# Editing a minibinder against a nuclear transport factor 2 family protein

The target, a nuclear transport factor 2 family protein from a Deltaproteobacteria bacterium: MTPHPMLHEADVRAASAAWAEAIQRRDVAAAEQLLGAEYSLMAQGLGEMPRAQWLAGLPNYIVHSYEFTDVRVNIYGETAVVRGRYTQSATAFGVDRSGAMLVTDVWVRRDGRWQVVARHTSPL

The starting binder, 66 residues long: SEELKNYVLAIRPFVIQVLTDGSKISKEELYQKTLKDIEKGFKEKGGSPEDEELVKREFKEIIKNA

Co-folded model of the target and the binder:
Amino acid sequence: MTPHPMLHEADVRAASAAWAEAIQRRDVAAAEQLLGAEYSLMAQGLGEMPRAQWLAGLPNYIVHSYEFTDVRVNIYGETAVVRGRYTQSATAFGVDRSGAMLVTDVWVRRDGRWQVVARHTSPL
Amino acid sequence: SEELKNYVLAIRPFVIQVLTDGSKISKEELYQKTLKDIEKGFKEKGGSPEDEELVKREFKEIIKNA
């Protein structure tokens, strides 16, 4: 059997990169296509932000620059875990969000596409 | 509306974090900074003046009660 995870890994890496770009462009329509229905962000100081709130706030989340490094992808069938270091210069509603953080993202493949269903961040 | 409710809820955690994390910013200064961002968002989206005033009022209550 051809290693299924290698094909999925490339697709997940592409989806993850597309999501970071959609966030920087504040492209709500593109982000909607990448977010699973149950998506939530869990972050220290912010608590849990469900999909509807995350999308509503995206137009006011300004990413001036970002870098996503040390990216690791683990494939478990139709589920993938993406980990890495994310560094950004950003503001949200006038509040500074700049800094480095460790990120864990859970992606699931549905209807022939990868959707992110959870993001957890920890500040460095 | 549901959209406005989600928008107010999206603002709240960022503001509360700043007020509770040892920041030296005053409530008034934070209010003015966030107000500018709210106004910019409504200008870009073309939202109604009534909806904008509702969001501003709800946000002011969040700051006051924090």

## The site

The target offers a strand bearing L46 and M49, a helix bearing A52, Q53, A56, G57 and N60, and a loop bearing F93, G94, V95 and R97. The binder lays its first helix across this surface, with its Y7, I11 and F14 gathered around target F93. Its second helix meets the same loop through T34 and D37.

All structures and outcomes here come from computation, and none has been measured. Edits always name binder residues.

## Y7→F

Carrying Y7→F, the binder is predicted to bind worse than the starting design. Y7 rests against target A56, N60 and F93 and hydrogen bonds to N60. Phenylalanine, lacking the hydroxyl, keeps only F93, and binder D37 also lets go of target N60 and F93. The hydroxyl may help seat this corner of the interface, and Y7 stays.

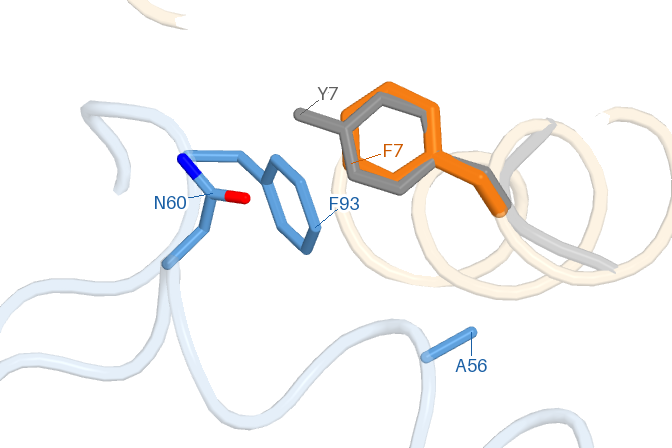
Y7→F beside target A56, N60 and F93, with the old side chain gray, the new one orange and target residues blue. Here and below, any dashes link polar atoms that lie close in one sampled model; the text counts only contacts that most of the models share.

## Q17→H

After Q17→H, the predicted affinity is about the same. Histidine still touches target G45 but gives up glutamine's hydrogen bond to target R97, so that bond seems dispensable here. With nothing gained, Q17 remains.

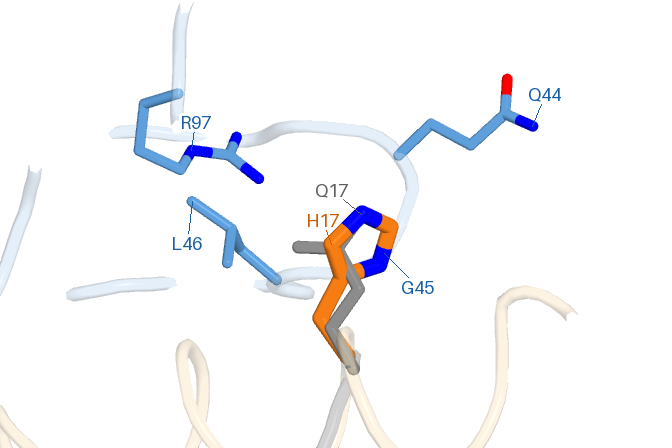
Q17→H with target Q44, G45, L46 and R97.

## Y7→L

With Y7→L introduced, the modelled affinity falls. Leucine preserves the contacts with target A56 and F93, but its side chain cannot hydrogen bond to N60. A new bond from binder D37 to the backbone of target G94 evidently does not compensate. A purely hydrophobic side chain again seems insufficient, and the edit is dropped.

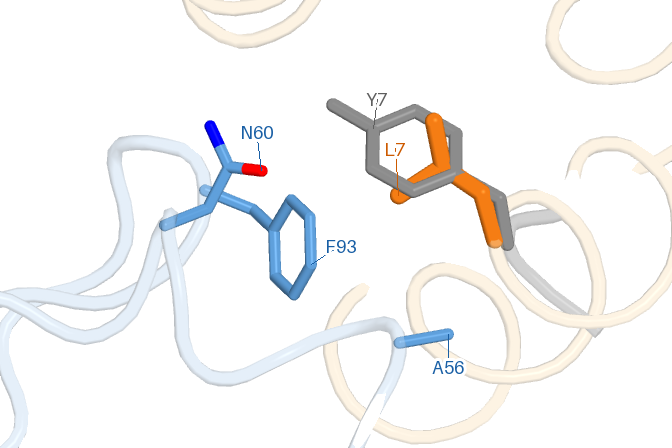
Y7→L with target A56, N60 and F93.

## A10→F and T34→I

If A10→F and T34→I are applied together, predicted binding goes up sharply. The small A10 only grazes target M49, Q53, G57 and F93, whereas phenylalanine settles against them. Glycine has no side chain, so G57 plausibly leaves a hollow that a ring can fill. I34 trades threonine's hydrogen bond to the backbone of target F93 for packing against that residue.

Nearby, binder P13 reaches target M49 and binder Q17 bonds to the backbone of target Q44, while binder Y7 loses its bond to target N60. Filling the hollow is an attractive explanation, but this variant cannot divide the credit. Both edits carry forward in the best design so far.

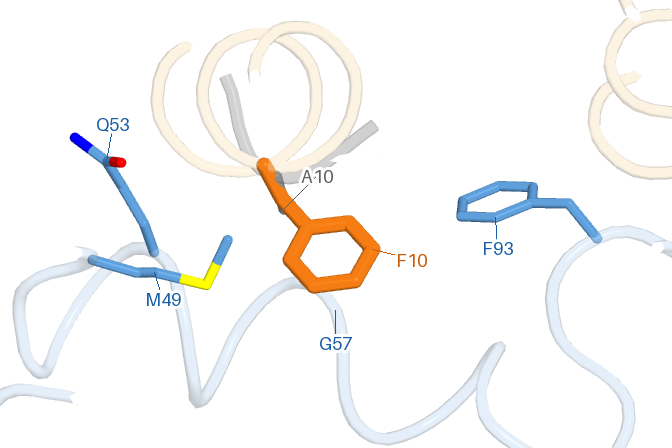
A10→F with target M49, Q53, G57 and F93.

## L9→K and D37→E

With L9→K and D37→E, the variant's computed affinity sinks far below that of the best design so far. Yet K9 still lies against target Q53, and E37 keeps the hydrogen bond to target N60 and the contact with F93. These contacts do not explain the loss, and neither edit is kept.

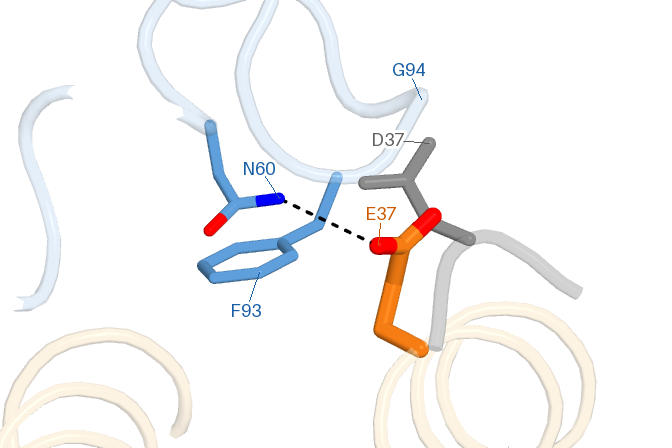
D37→E with target N60, F93 and G94.

## Y7→Q

Carrying Y7→Q, the binder is expected to bind far worse than the best design so far. Y7 leans on target F93, but the glutamine variant cannot be placed reliably, so its contacts are unknown. Since the bond to target N60 is already gone, the result suggests that tyrosine's ring matters too.

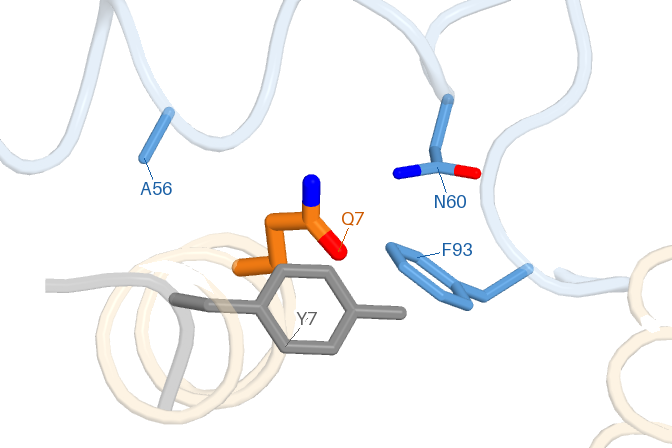
Y7→Q with target A56, N60 and F93.

## Q32→E

After Q32→E, the modelled affinity is essentially unchanged. Neither side chain makes a lasting contact with the target from this spot on the second helix, which probably explains why the added charge matters little. Q32 stays.

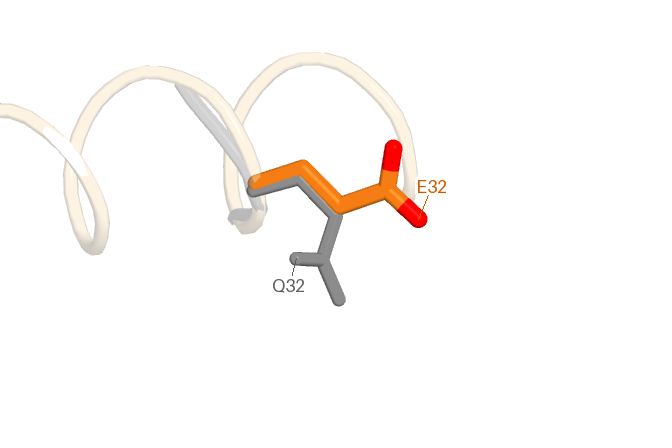
Q32→E, with no target residue near enough to draw.

## F10→N

With F10→N introduced, the predicted affinity falls steeply. A small polar side chain replaces the ring nestled among target M49, Q53, G57 and F93, and no dependable bound arrangement emerges. Binder I34 is still present, so this variant shows that the design relies on F10, which is retained.

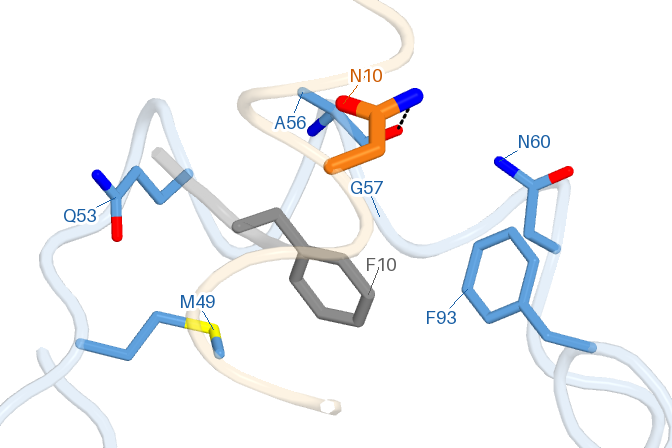
F10→N with target M49, Q53, A56, G57, N60 and F93.

## D37→E

If D37→E is applied alone, computed binding stays about flat. The longer side chain still touches target F93, though here it loses the hydrogen bond to target N60. That tolerance points to L9→K, alone or in combination, as the source of the earlier pair's loss. Leucine may cover target Q53 better than a flexible, charged lysine does. D37 is kept.

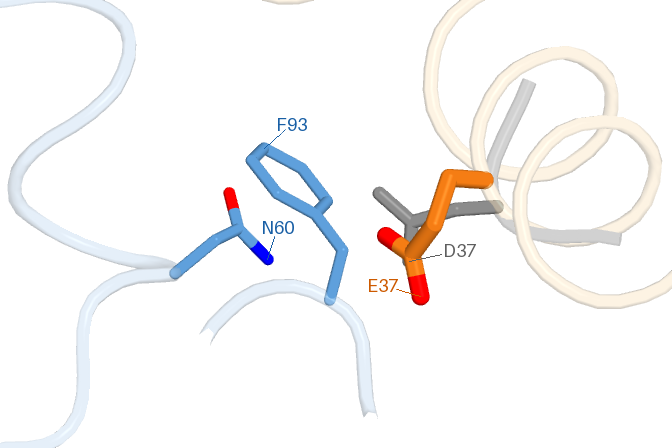
D37→E with target N60 and F93, the old binder overlaid on the new pose.

## N6→V

The N6→V variant's affinity is predicted to drop far below that of the best design so far. N6 sits against target A52, whereas valine contacts target F93 instead. Binder F10 also loses target Q53, and binder I34 loses target F93. The branched, nonpolar side chain may change how the first helix sits, and the edit is set aside.

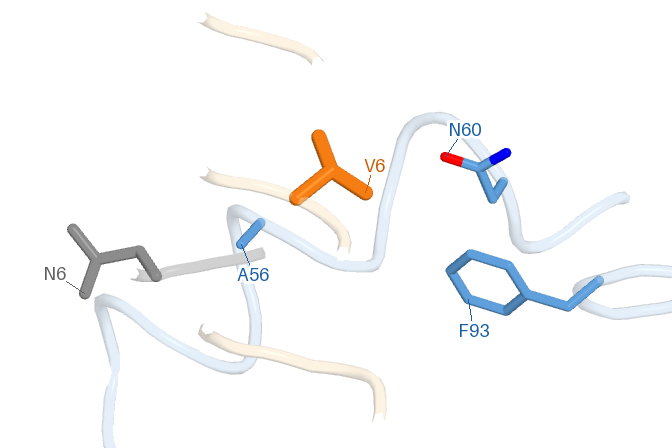
N6→V with target A56, N60 and F93, the old binder overlaid on the new pose.

## K33→Q

Carrying K33→Q, the binder is modelled as binding far worse than the best design so far. From the second helix, K33 hydrogen bonds to the backbone of target G94 and lies along V95. Glutamine only brushes this loop, and binder I11 and P13 lose their respective contacts with target F93 and M49. Lysine's reach appears to help anchor the binder, so it stays.

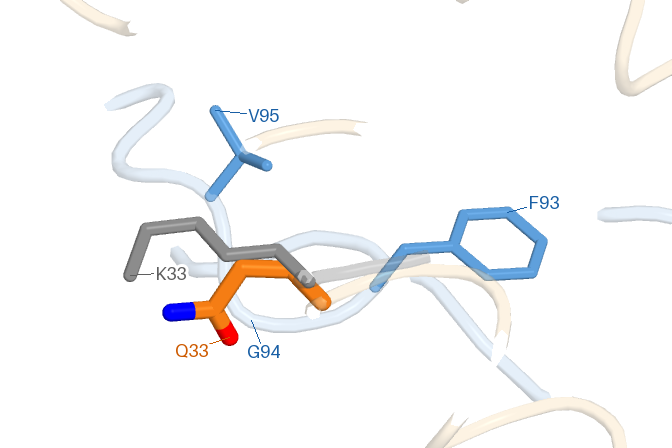
K33→Q with target F93, G94 and V95.

## Y7→Q and L9→K

After Y7→Q and L9→K, the expected affinity is much lower. The original residues press against target F93 and Q53 respectively, while the variant's placement is too uncertain to read. Y7→Q is already very costly alone, so this says little more about L9→K. Both are discarded.

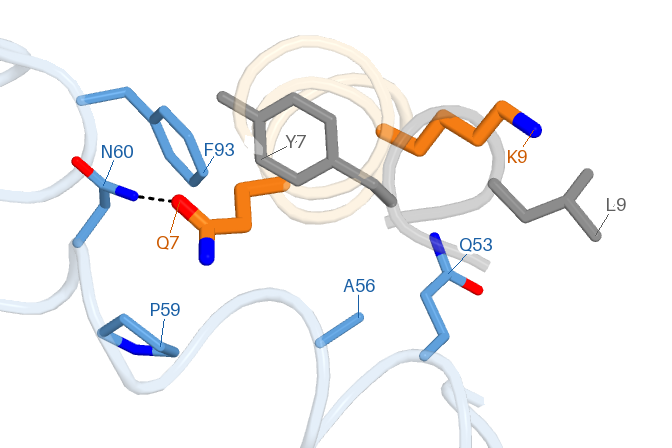
Y7→Q and L9→K with target Q53, A56, P59, N60 and F93.

## F10→Y and D37→N

With F10→Y and D37→N introduced, the computed affinity holds roughly steady. Tyrosine meets the same target residues as phenylalanine, M49, Q53, G57 and F93, consistent with a site that accepts either ring. N37 keeps target F93 but loses the bond to N60, again suggesting some freedom at this position. Neither edit carries forward.

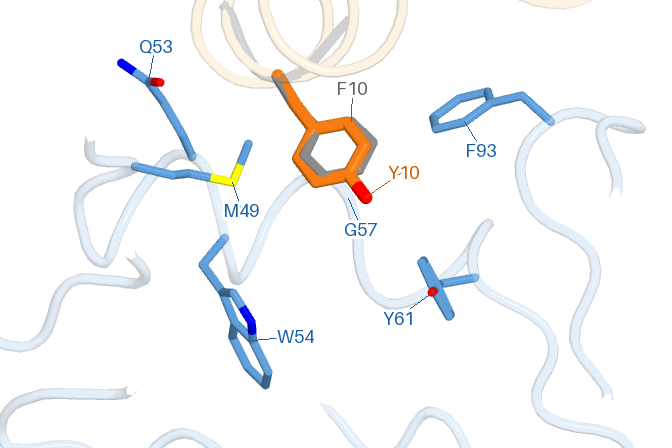
F10→Y with target M49, Q53, W54, G57, Y61 and F93.

## N6→T

If N6→T is applied, predicted binding goes down sharply. Asparagine touches target A52, but the threonine variant has no trustworthy placement to compare. Like valine, threonine branches close to the backbone and may fit this helical position poorly. Being polar is apparently not enough, and N6 remains.

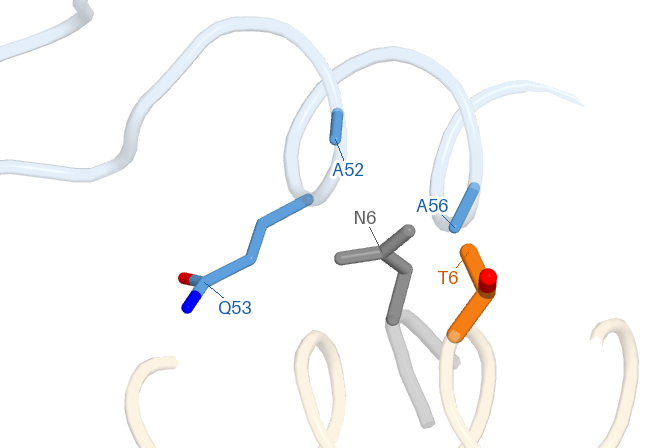
N6→T with target A52, Q53 and A56.

## F14→E and V18→D

The variant with F14→E and V18→D has a modelled affinity far below that of the best design so far. F14 covers target A92, F93 and R97, and V18 meets target V95 and R97. Both replacements instead touch target L46, with E14 hydrogen bonding to target Q53 and D18 forming a salt bridge with target R97.

The binder shifts, taking its N6 off target A52 and its L9 off target Q53. New polar bonds seem a poor exchange for hydrophobic cover of the loop, though the two edits' effects cannot be separated. Neither is kept.

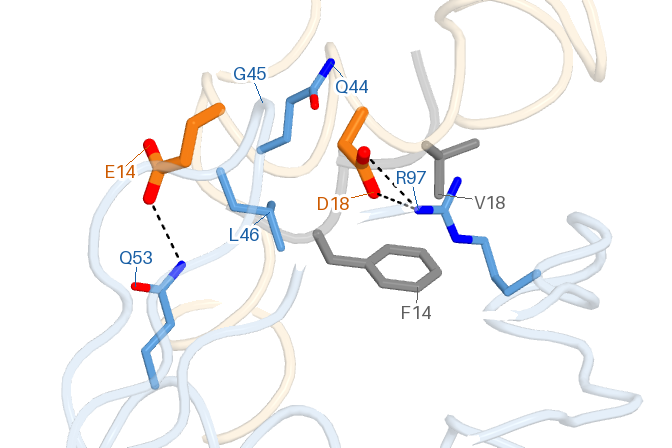
F14→E and V18→D with target Q44, G45, L46, Q53 and R97, the old binder overlaid on the new pose.

## N6→H

Carrying N6→H, the binder is predicted to bind much more weakly than the best design so far. Histidine leaves target A52 and only skims N60 and F93. Binder Y7, L9 and F10 lose target F93, Q53 and M49 respectively. Histidine does not branch near the backbone, so branching cannot explain every loss here. More likely, asparagine's particular size and shape help seat the helix, and it stays.

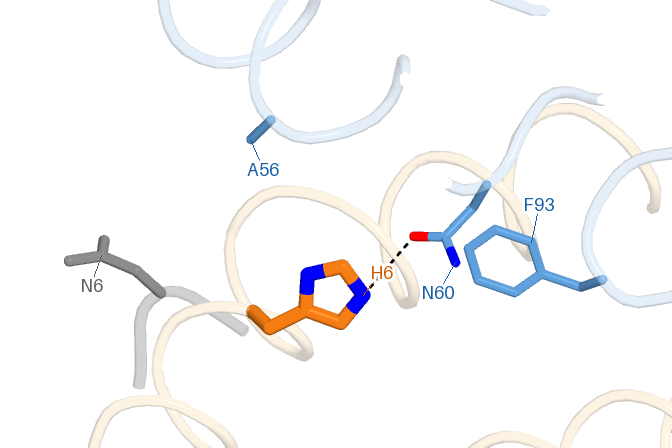
N6→H with target A56, N60 and F93, the old binder overlaid on the new pose.

## P13→R

After P13→R, the predicted affinity is much higher. Proline simply rests on target L46 and M49. Arginine keeps the M49 contact and hydrogen bonds to target Q53 and to the backbone of target L46 and E48. Its long side chain ends in several hydrogen bond donors, well suited to a strand's exposed carbonyls. Removing a proline from within the first helix may also help. This edit is kept.

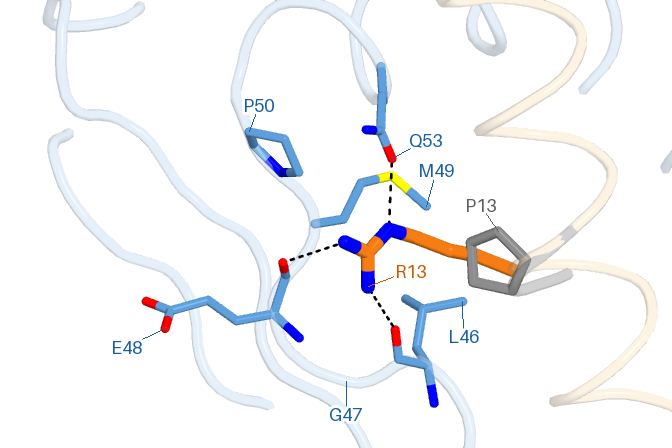
P13→R with target L46, G47, E48, M49, P50 and Q53.

## The final design

The best design overall combines A10→F, T34→I and P13→R, and is predicted to bind far better than the start, with a confidently modelled interface.

Its sequence: SEELKNYVLFIRRFVIQVLTDGSKISKEELYQKILKDIEKGFKEKGGSPEDEELVKREFKEIIKNA

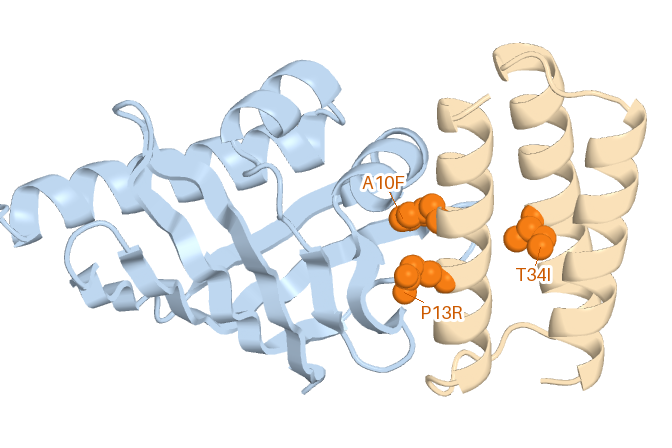
The final complex, with the target pale blue, the binder pale orange and the side chains changed from the start as orange spheres.

## What this target wants from a binder

The predictions favor a first helix with an aromatic ring at position 10, lodged among target M49, Q53, G57 and F93, and an arginine at 13 that reaches the target strand's backbone. They prefer asparagine at 6 and tyrosine at 7 over every replacement tried. Paired edits suggest keeping hydrophobic side chains at 9, 14 and 18.

On the second helix, they favor lysine at 33, reaching the backbone of target G94. Isoleucine at 34 is never tested alone, and its contact with target F93 is absent from the final model. Binder positions 17, 32 and 37 tolerate the modest changes tried.

The predictions argue against a small polar residue at 10, glutamine at 33, acids at 14 and 18 together, and probably lysine at 9. Here they favor adding hydrogen bonds while leaving the hydrophobic cluster around target F93 in place.